Notes on a nanobody against the immunity protein Imm1

The binder covers a strand-rich face of Imm1, an immunity protein from Variovorax. This surface mixes exposed tryptophans and other hydrophobic side chains with acidic and polar residues, and loops containing glycine and proline adjoin it. The binder is a nanobody that reaches the surface with its second and third binding loops, CDR2 and CDR3. The structures and the effects of every change were computed from models of the interface, not measured in an experiment, so whether any of these designs really binds is unknown.

Target sequence, Imm1: MIDVTLNGELRAVASPQALRTALARFDADLPHYELWLCVPDGPSLCMLRSGPDAWLMHLRHPGDPGFTSEGDTARDGVAHYTLSNGQVDEYPLAWCIGLPRCHDAVVHFFASAGGRFDGVAWRES
Starting nanobody sequence: QVQLVESGGGSVQAGGSLRLSCAASGSISSIKSMAWFRQAPGKGREGVAVISPNTVYADAVKGRFTISQDNAKNTLYLQMNSLKPEDTAMYYCAATLYRVLLDGGLKEDRYDYWGQGTQVTVSS

In silico complex, binder last:
């Protein structure tokens, strides 16, 4: 069973298709969000989104240093992200990948019970 | 509510090792992130190591310190090897009900619960 939380709030998700529909609604309804998918005592995936910019972090297990998405390394600067606690962090634009690819990785993680999507270039932290 | 109690501090010569423990009690199932912070005399409190659920270390301690947690998440550890005089500080355990990301977890304002601290003194 995969726990899905949006901005710290648990969401019931019955299927990969329901998740894809939910992601489209989250993007339409919210200017930014922090999304976590967690396999208990297993892998986790975070999608952090601010407007058109989003990036991913994949953890293979609790305590893993993790993997971050690698986008266009020629992009300079940062985007500002509002976290679940209301605080704002900055992360490199170079890590950002397009929203459709973020959705693909999130849905893949859900459908495969924690798999890391090969359609994303990952950098080990 | 969450209560945190550190132990394992002490005095050691440079190059030595210490292991700090932090016992958590109360509503510990709600904890999403835990960390060790330290404060040297006359300085601000700085992040040392974070587990959430990924691990992050301050540059000054990478390769020397290891953060870990027991399976029940009721004890947080900091294994400190190759200690240096500049590691001398009061060490604090901290916890929050939110996940912290990457180096953001080294910021003290992300943590709601704090222990009383345990002193580590490293002599040359």

Residues are numbered sequentially along each chain, not by an antibody scheme. In the starting model, Pro53, Asn54 and Thr55 of CDR2 lie near target residues Trp36, Leu59, Gly63 and Pro65. In CDR3, Leu101 touches Trp36, Cys46 and Leu48, while Leu102 sits among Trp55, Met57, Tyr91 and Trp95. Lys107 and Arg110 form salt bridges with the target's Asp89. Each variant below is compared with the reference, meaning the best design so far; the starting nanobody is the first reference.

The first variant combines Thr55 to Ile, Arg99 to Tyr and Gly104 to Tyr. Thr55 touches the target's Gly63 and hydrogen-bonds to its backbone, Arg99 lies against Trp36, and Gly104 makes only slight contact with Asp89. Together the changes bring a predicted gain, and all three are carried into the reference. Ile55 keeps the Gly63 contact without the hydrogen bond, and Tyr99 stays on Trp36. Tyr104 now touches Asp89 and Tyr91 and hydrogen-bonds to the backbone of Glu90, even as Lys107 loses its salt bridge. The new contacts of Tyr104 may contribute, but the three effects cannot be separated.

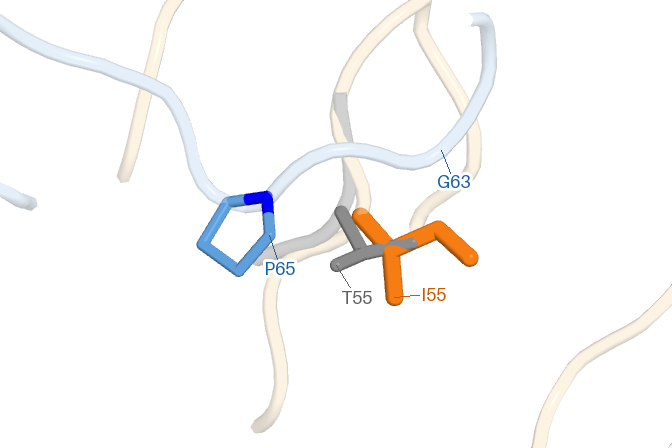
Close-up of Thr55 to Ile beside target residues Gly63 and Pro65, with the old side chain gray, the new one orange and the target blue. Here and below, any dashes link polar atoms that lie close in one sampled model; the text goes by what most predictions agree on, which may be fewer bonds.

Leu102 to Ile is tried alone. In the reference, Leu102 touches the target's Met57, Tyr91 and Trp95. This variant is predicted to weaken binding, and the reference keeps Leu102. Ile102 still meets Tyr91 and Trp95, and trades Met57 for Trp55. Isoleucine is as greasy as leucine but differently branched, so shape may matter here; the contacts alone do not explain the loss.

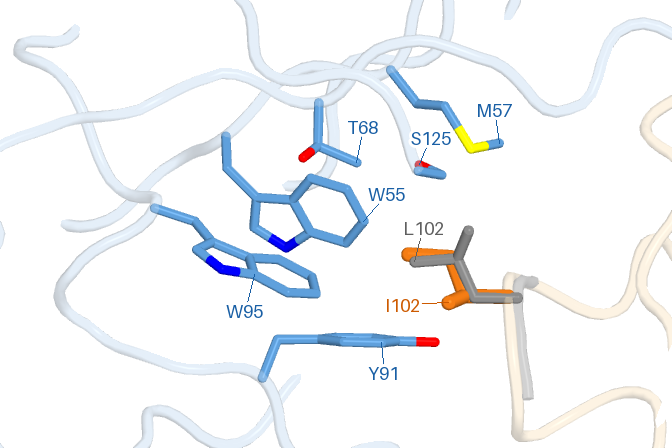
Close-up of Leu102 to Ile among target residues Trp55, Met57, Tyr91 and Trp95.

Another variant pairs Pro53 to Arg with Tyr104 to Phe. Pro53 rests on the target's Trp36 and Leu59 and shares a backbone-to-backbone hydrogen bond with Gly63; Tyr104 has the contacts described above. The pair is computed to be strongly unfavorable, and neither change is kept. The model cannot place either new side chain reliably, so there are no new contacts to interpret. Phenylalanine does lack the hydroxyl of tyrosine, which may cost the bond to Glu90, but the share of each change is unknown.

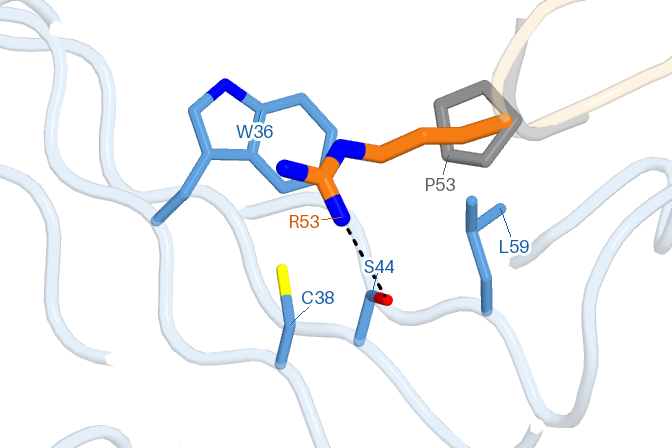
Close-up of Pro53 to Arg near target residues Trp36 and Leu59.

Position 102 is changed again, now Leu102 to Lys and nothing else. The leucine still touches Met57, Tyr91 and Trp95. Predicted binding is improved, and Lys102 joins the reference. The lysine touches Trp55, Met57, Tyr91 and Trp95 and adds hydrogen bonds to the target's Thr68 and Ser125. A likely reason is that its long carbon chain suits the hydrophobic surroundings while its charged end suits the polar residues.

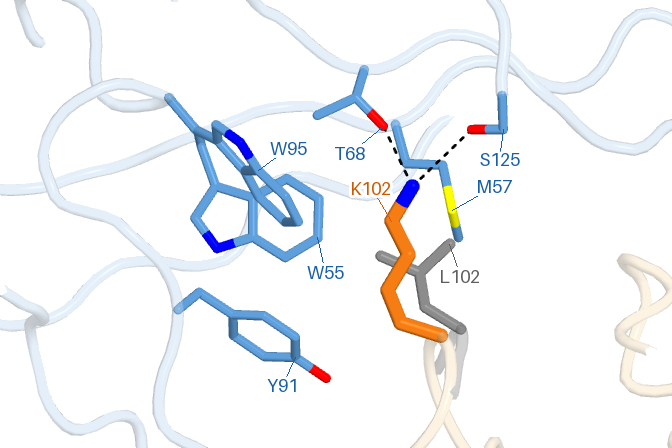
Close-up of Leu102 to Lys with target residues Trp55, Met57, Thr68, Tyr91, Trp95 and Ser125.

Three CDR3 changes come together: Leu101 to Tyr, Lys102 to Pro and Arg110 to Tyr. Leu101 touches Trp36 and makes a backbone hydrogen bond to Tyr91. Lys102 has the contacts just gained. Arg110 touches Gln87, hydrogen-bonds to the backbone of Val88 and forms a salt bridge with Asp89. The result is a large predicted loss, and the reference is unchanged. No trustworthy position emerges for any of the three new residues. Proline and tyrosine cannot replace the positive charges at 102 and 110, which may be part of the problem, but no single change can be blamed.

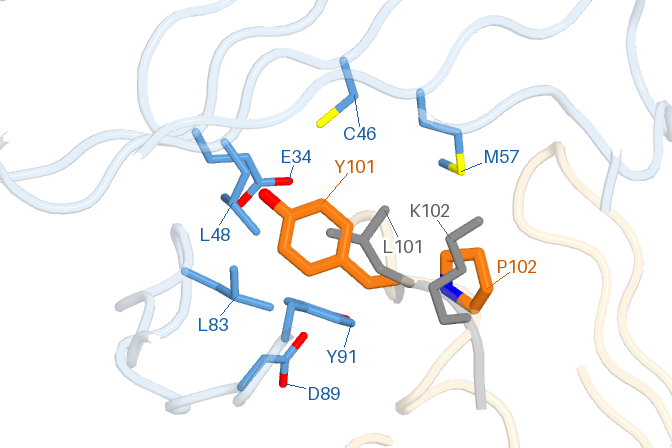
Leu101 to Tyr and Lys102 to Pro laid onto the earlier design's pose, near target residues Glu34, Cys46, Leu48, Met57 and Tyr91.

Tyr98 to Leu is combined with Tyr104 to Asn. Tyr98 touches the target's Ser84 and Asn85, and Tyr104 still engages Asp89, Tyr91 and the backbone of Glu90. Predicted binding is greatly reduced, so both tyrosines stay. Leu98 meets Leu83 and Asn85; Asn104 touches Asp89 and hydrogen-bonds to Tyr91. Leu101 also shifts, gaining Trp55 and Met57 but losing its backbone bond to Tyr91. The smaller Asn104 offers less surface than tyrosine, a possible but unproven cause.

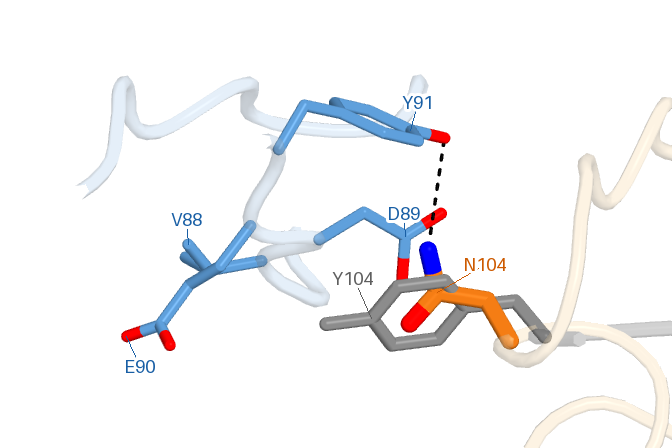
Close-up of Tyr104 to Asn beside target residues Asp89, Glu90 and Tyr91.

The following variant carries Tyr99 to Phe and Arg110 to Asn. Tyr99 lies on the target's Trp36, while Arg110 holds Gln87, the Val88 backbone and Asp89. The combination is computed to be unfavorable and is set aside. Phe99 remains on Trp36, but Asn110 only hydrogen-bonds to Asn85, and the neighboring Asp109 loses its backbone bond to Gln87. Losing the positive charge opposite Asp89 is a plausible reason, though the change at 99 was made at the same time.

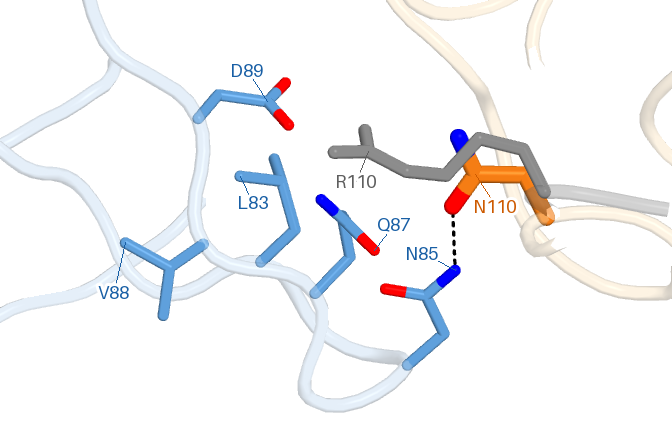
Close-up of Arg110 to Asn near target residues Asn85, Gln87, Val88 and Asp89.

Tyr98 to Phe and Leu101 to Tyr are made together. Tyr98 contacts Ser84 and Asn85; Leu101 contacts Trp36 and holds Tyr91 through its backbone. This pair is predicted to strengthen binding, and both changes enter the reference. Phe98 keeps only Asn85. Tyr101 reaches Glu34, Trp36, Cys46, Leu48 and Leu83, hydrogen-bonds to Glu34 and Trp36, and retains the backbone bond to Tyr91. Tyrosine's combination of an aromatic ring and a polar hydroxyl seems to fit this mixed patch, though the pair was not split.

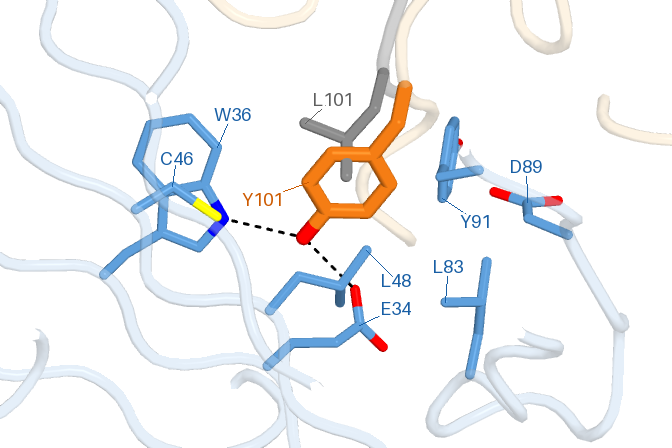
Close-up of Leu101 to Tyr with target residues Glu34, Trp36, Cys46, Leu48, Leu83 and Tyr91.

Now Tyr99 to Arg is joined by Tyr101 to Asn. Tyr99 touches Trp36, and Tyr101 has the broad set of contacts just listed. A large predicted loss follows, and the reference stands. Neither replacement has a dependable modelled position. Asparagine is smaller than tyrosine and has no ring, so it probably cannot cover the same patch, but the effect of Arg99 is not isolated.

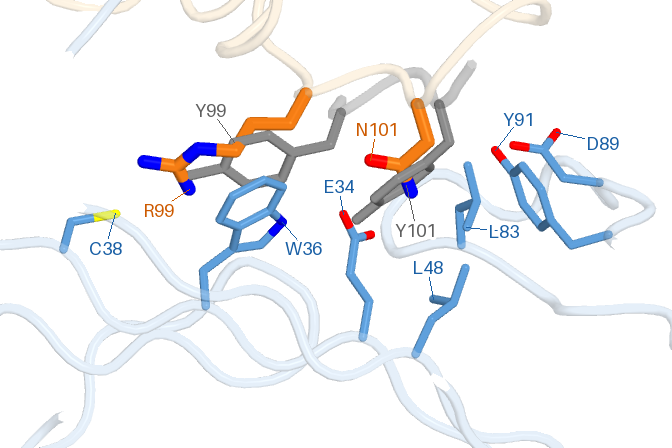
Close-up of Tyr99 to Arg and Tyr101 to Asn near target residues Glu34, Trp36, Leu48 and Tyr91.

Arg110 to Lys is a lone change. Arg110 touches and hydrogen-bonds to Gln87, bonds to the Val88 backbone and pairs with Asp89. Predicted binding is essentially unchanged, and the reference keeps arginine. Lys110 retains the Gln87 contacts and the Asp89 salt bridge but not the bond to Val88. The shared positive charge probably explains why the two are so close.

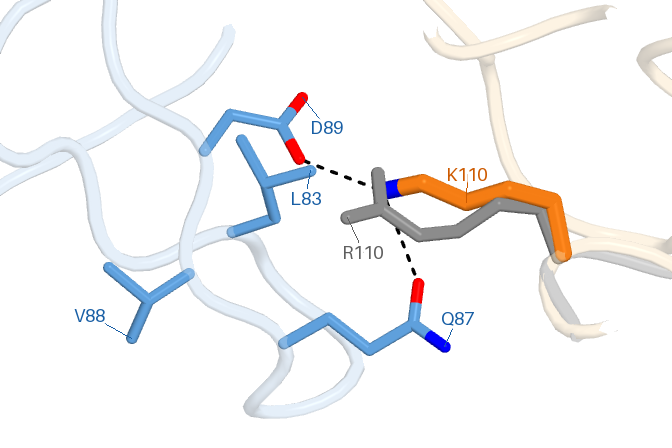
Close-up of Arg110 to Lys with target residues Gln87, Val88 and Asp89.

Lysine is placed at two positions at once, Tyr99 to Lys and Tyr101 to Lys. The tyrosines touch Trp36 and the Glu34-to-Leu83 patch as before. This variant is predicted to weaken binding severely, and neither lysine is adopted. The model settles on no clear position for them. Both lack an aromatic ring, which may matter against this surface, even with Glu34 nearby to attract a positive charge.

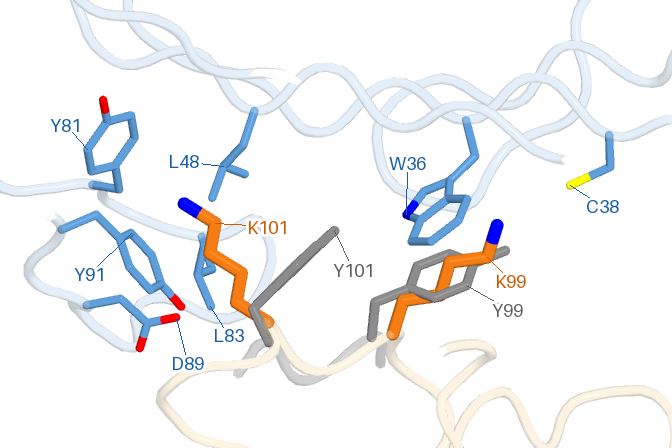
Tyr99 to Lys and Tyr101 to Lys laid onto the earlier design's pose, near target residues Trp36, Leu48, Leu83 and Tyr91.

Tyr101 to Leu, Tyr104 to Arg and Asp109 to Glu form the next variant. Tyr101 and Tyr104 have their established contacts; Asp109 makes only slight contact with Gln87. The three are computed to be highly unfavorable, and the reference is retained. Leu101 touches just Trp36 and Tyr91, with no hydrogen bonds. Arg104 preserves all the contacts of Tyr104, and Glu109 still meets Gln87 only lightly. The reduced reach of Leu101 is the clearest visible difference, although it is not tested alone here.

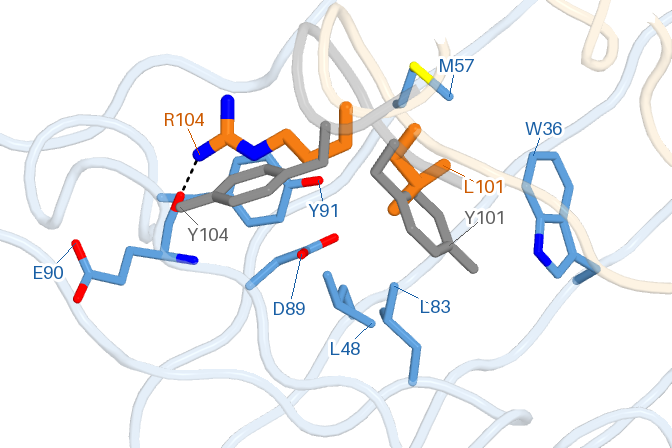
Close-up of Tyr101 to Leu and Tyr104 to Arg with target residues Trp36, Asp89, Glu90 and Tyr91.

Tyr101 to Met isolates that position. The tyrosine it replaces touches five target residues, hydrogen-bonds to Glu34 and Trp36, and bonds to Tyr91 through its backbone. Predicted binding falls sharply, so Tyr101 remains. Met101 touches Cys46, Leu48, Met57 and Leu83 but makes none of those hydrogen bonds, and Asn54 loses its contacts with Met57 and Leu59. Methionine is hydrophobic but has no hydroxyl, which probably leaves the polar part of the patch unanswered.

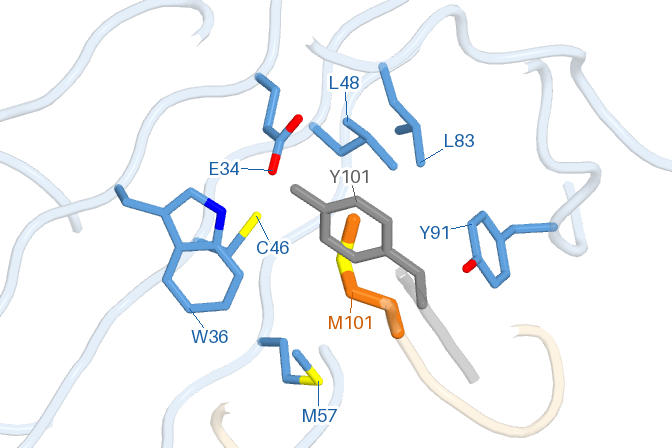
Close-up of Tyr101 to Met with target residues Glu34, Trp36, Cys46, Leu48, Met57 and Leu83.

Tyr101 to Ile is tested with Arg110 to Gln. The first residue has the contacts just described, and Arg110 holds Gln87, the Val88 backbone and Asp89. The outcome is a large predicted loss, and both original residues stay. Ile101 meets Trp36, Leu48 and Tyr91 and keeps the backbone bond, but not those to Glu34 and Trp36. Gln110 holds on to Gln87 alone. Lost polar contacts at 101 and lost charge at 110 could each contribute.

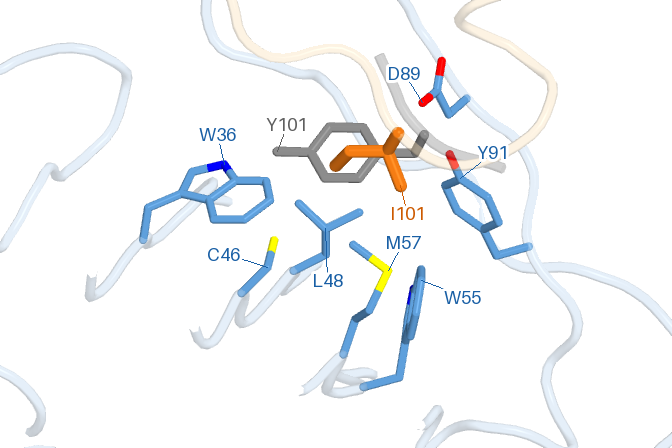
Close-up of Tyr101 to Ile with target residues Trp36, Leu48 and Tyr91.

Ser52 to Glu accompanies Tyr104 to Trp. Ser52 makes only slight contact with Trp36; Tyr104 touches Asp89 and Tyr91 and bonds to the Glu90 backbone. Predicted binding is reduced, and the reference does not change. Glu52 has no lasting contact with the target. Trp104 keeps the tyrosine's contacts and adds Glu90, while Pro53 and Asn54 lose Leu59 and Asn54 turns to Pro65. Since Trp104 appears well engaged, its own contacts do not explain the loss.

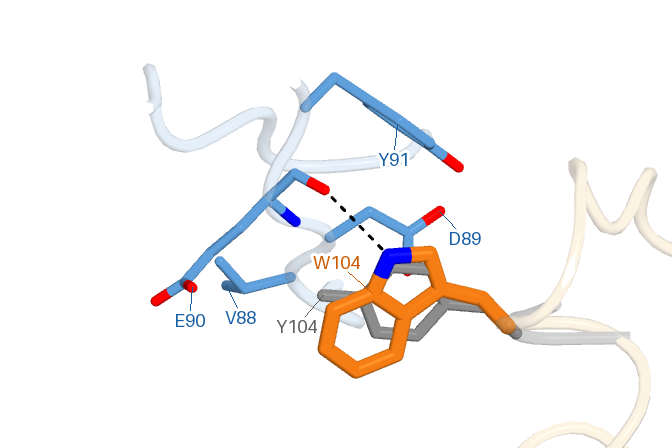
Close-up of Tyr104 to Trp with target residues Asp89, Glu90 and Tyr91.

Pro53 to Leu is paired with Tyr101 to Trp. Pro53 touches Trp36 and Leu59 and shares the backbone bond with Gly63; Tyr101 covers its usual patch. The pair is predicted to be much weaker, and the reference is kept. Neither new side chain can be located with confidence. Tryptophan is aromatic but bulkier than tyrosine, so size may be an obstacle, though the change at 53 confuses the picture.

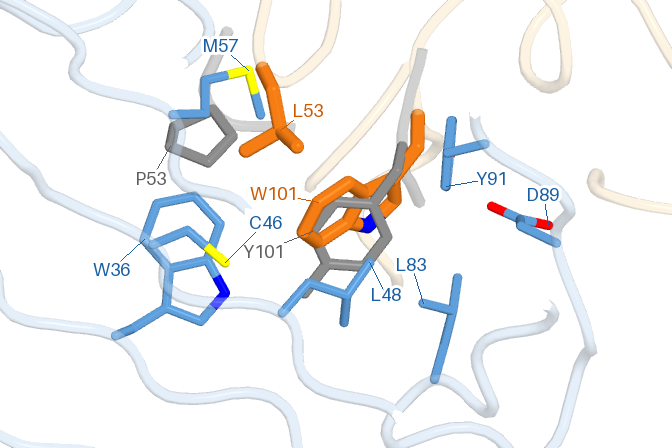
Close-up of Pro53 to Leu and Tyr101 to Trp near target residues Trp36, Cys46, Leu48 and Leu83.

Asn54 to Leu, Phe98 to Tyr and Arg110 to Leu are introduced together. Asn54 touches Met57 and Leu59, Phe98 touches Asn85, and Arg110 has its familiar polar contacts. Predicted binding is reduced by a wide margin, and none of the three is carried forward. All three replacements lack a reliable modelled position. Leu110 cannot pair with Asp89, a likely cost, but the trio cannot be untangled.

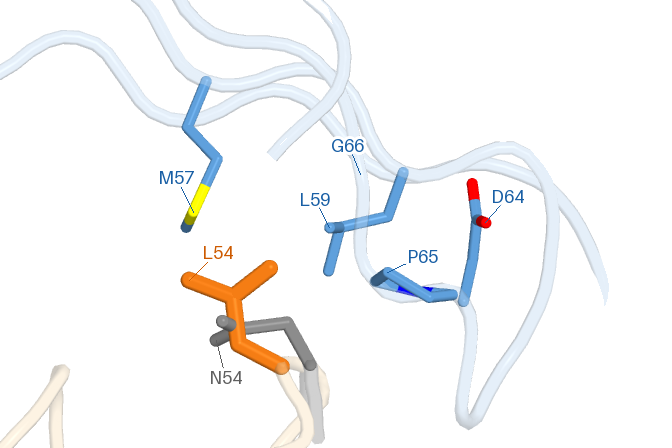
Close-up of Asn54 to Leu near target residues Met57, Leu59 and Pro65.

The best design overall is therefore the reference set by Tyr98 to Phe and Leu101 to Tyr. It also carries Ile55, Tyr99, Lys102 and Tyr104, and its predicted gain over the starting nanobody is large.

Final nanobody sequence: QVQLVESGGGSVQAGGSLRLSCAASGSISSIKSMAWFRQAPGKGREGVAVISPNIVYADAVKGRFTISQDNAKNTLYLQMNSLKPEDTAMYYCAATLFYVYKDYGLKEDRYDYWGQGTQVTVSS

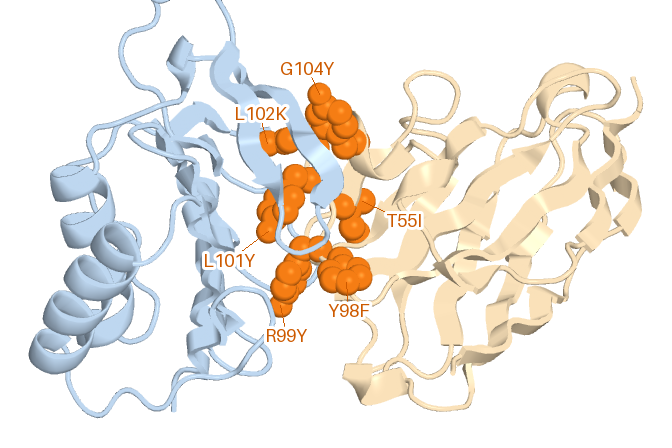
The whole final complex, with Imm1 in pale blue, the nanobody in pale orange and the side chains that differ from the start as orange spheres.

Overall, the predictions favor a binder that meets this face of Imm1 with both aromatic and positively charged side chains. Position 101 is the most demanding. Tyrosine suits the patch of Glu34, Trp36, Cys46, Leu48 and Leu83, and methionine alone is much worse. Leucine, isoleucine, asparagine, lysine and tryptophan also fare badly in its place, but always alongside other changes. Tyrosine at 101 is not sufficient either, since it also appears in a failing combination with Pro102 and Tyr110.

At 102, single changes favor lysine over leucine and leucine over isoleucine, which suggests a long side chain that can lie among Trp55, Tyr91 and Trp95 and still reach Thr68. At 110, a positive charge facing Asp89 is the safe choice: arginine and lysine are nearly equal, and every variant with an uncharged residue there is predicted to be worse, though never tested alone.

The remaining lessons are more tentative. Tyrosine at 99 against Trp36 and at 104 against Asp89, Glu90 and Tyr91 belongs to the best design, but neither position was tested alone. Pro53 and Asn54 are best left in place, since the variants that replace them lose much of their predicted binding. Ile55 and Phe98 arrived in favorable combinations, so their own value is unsettled. The predictions advise most clearly against giving up the hydroxyl-bearing ring at 101, and they lean against removing the positive charge at 110.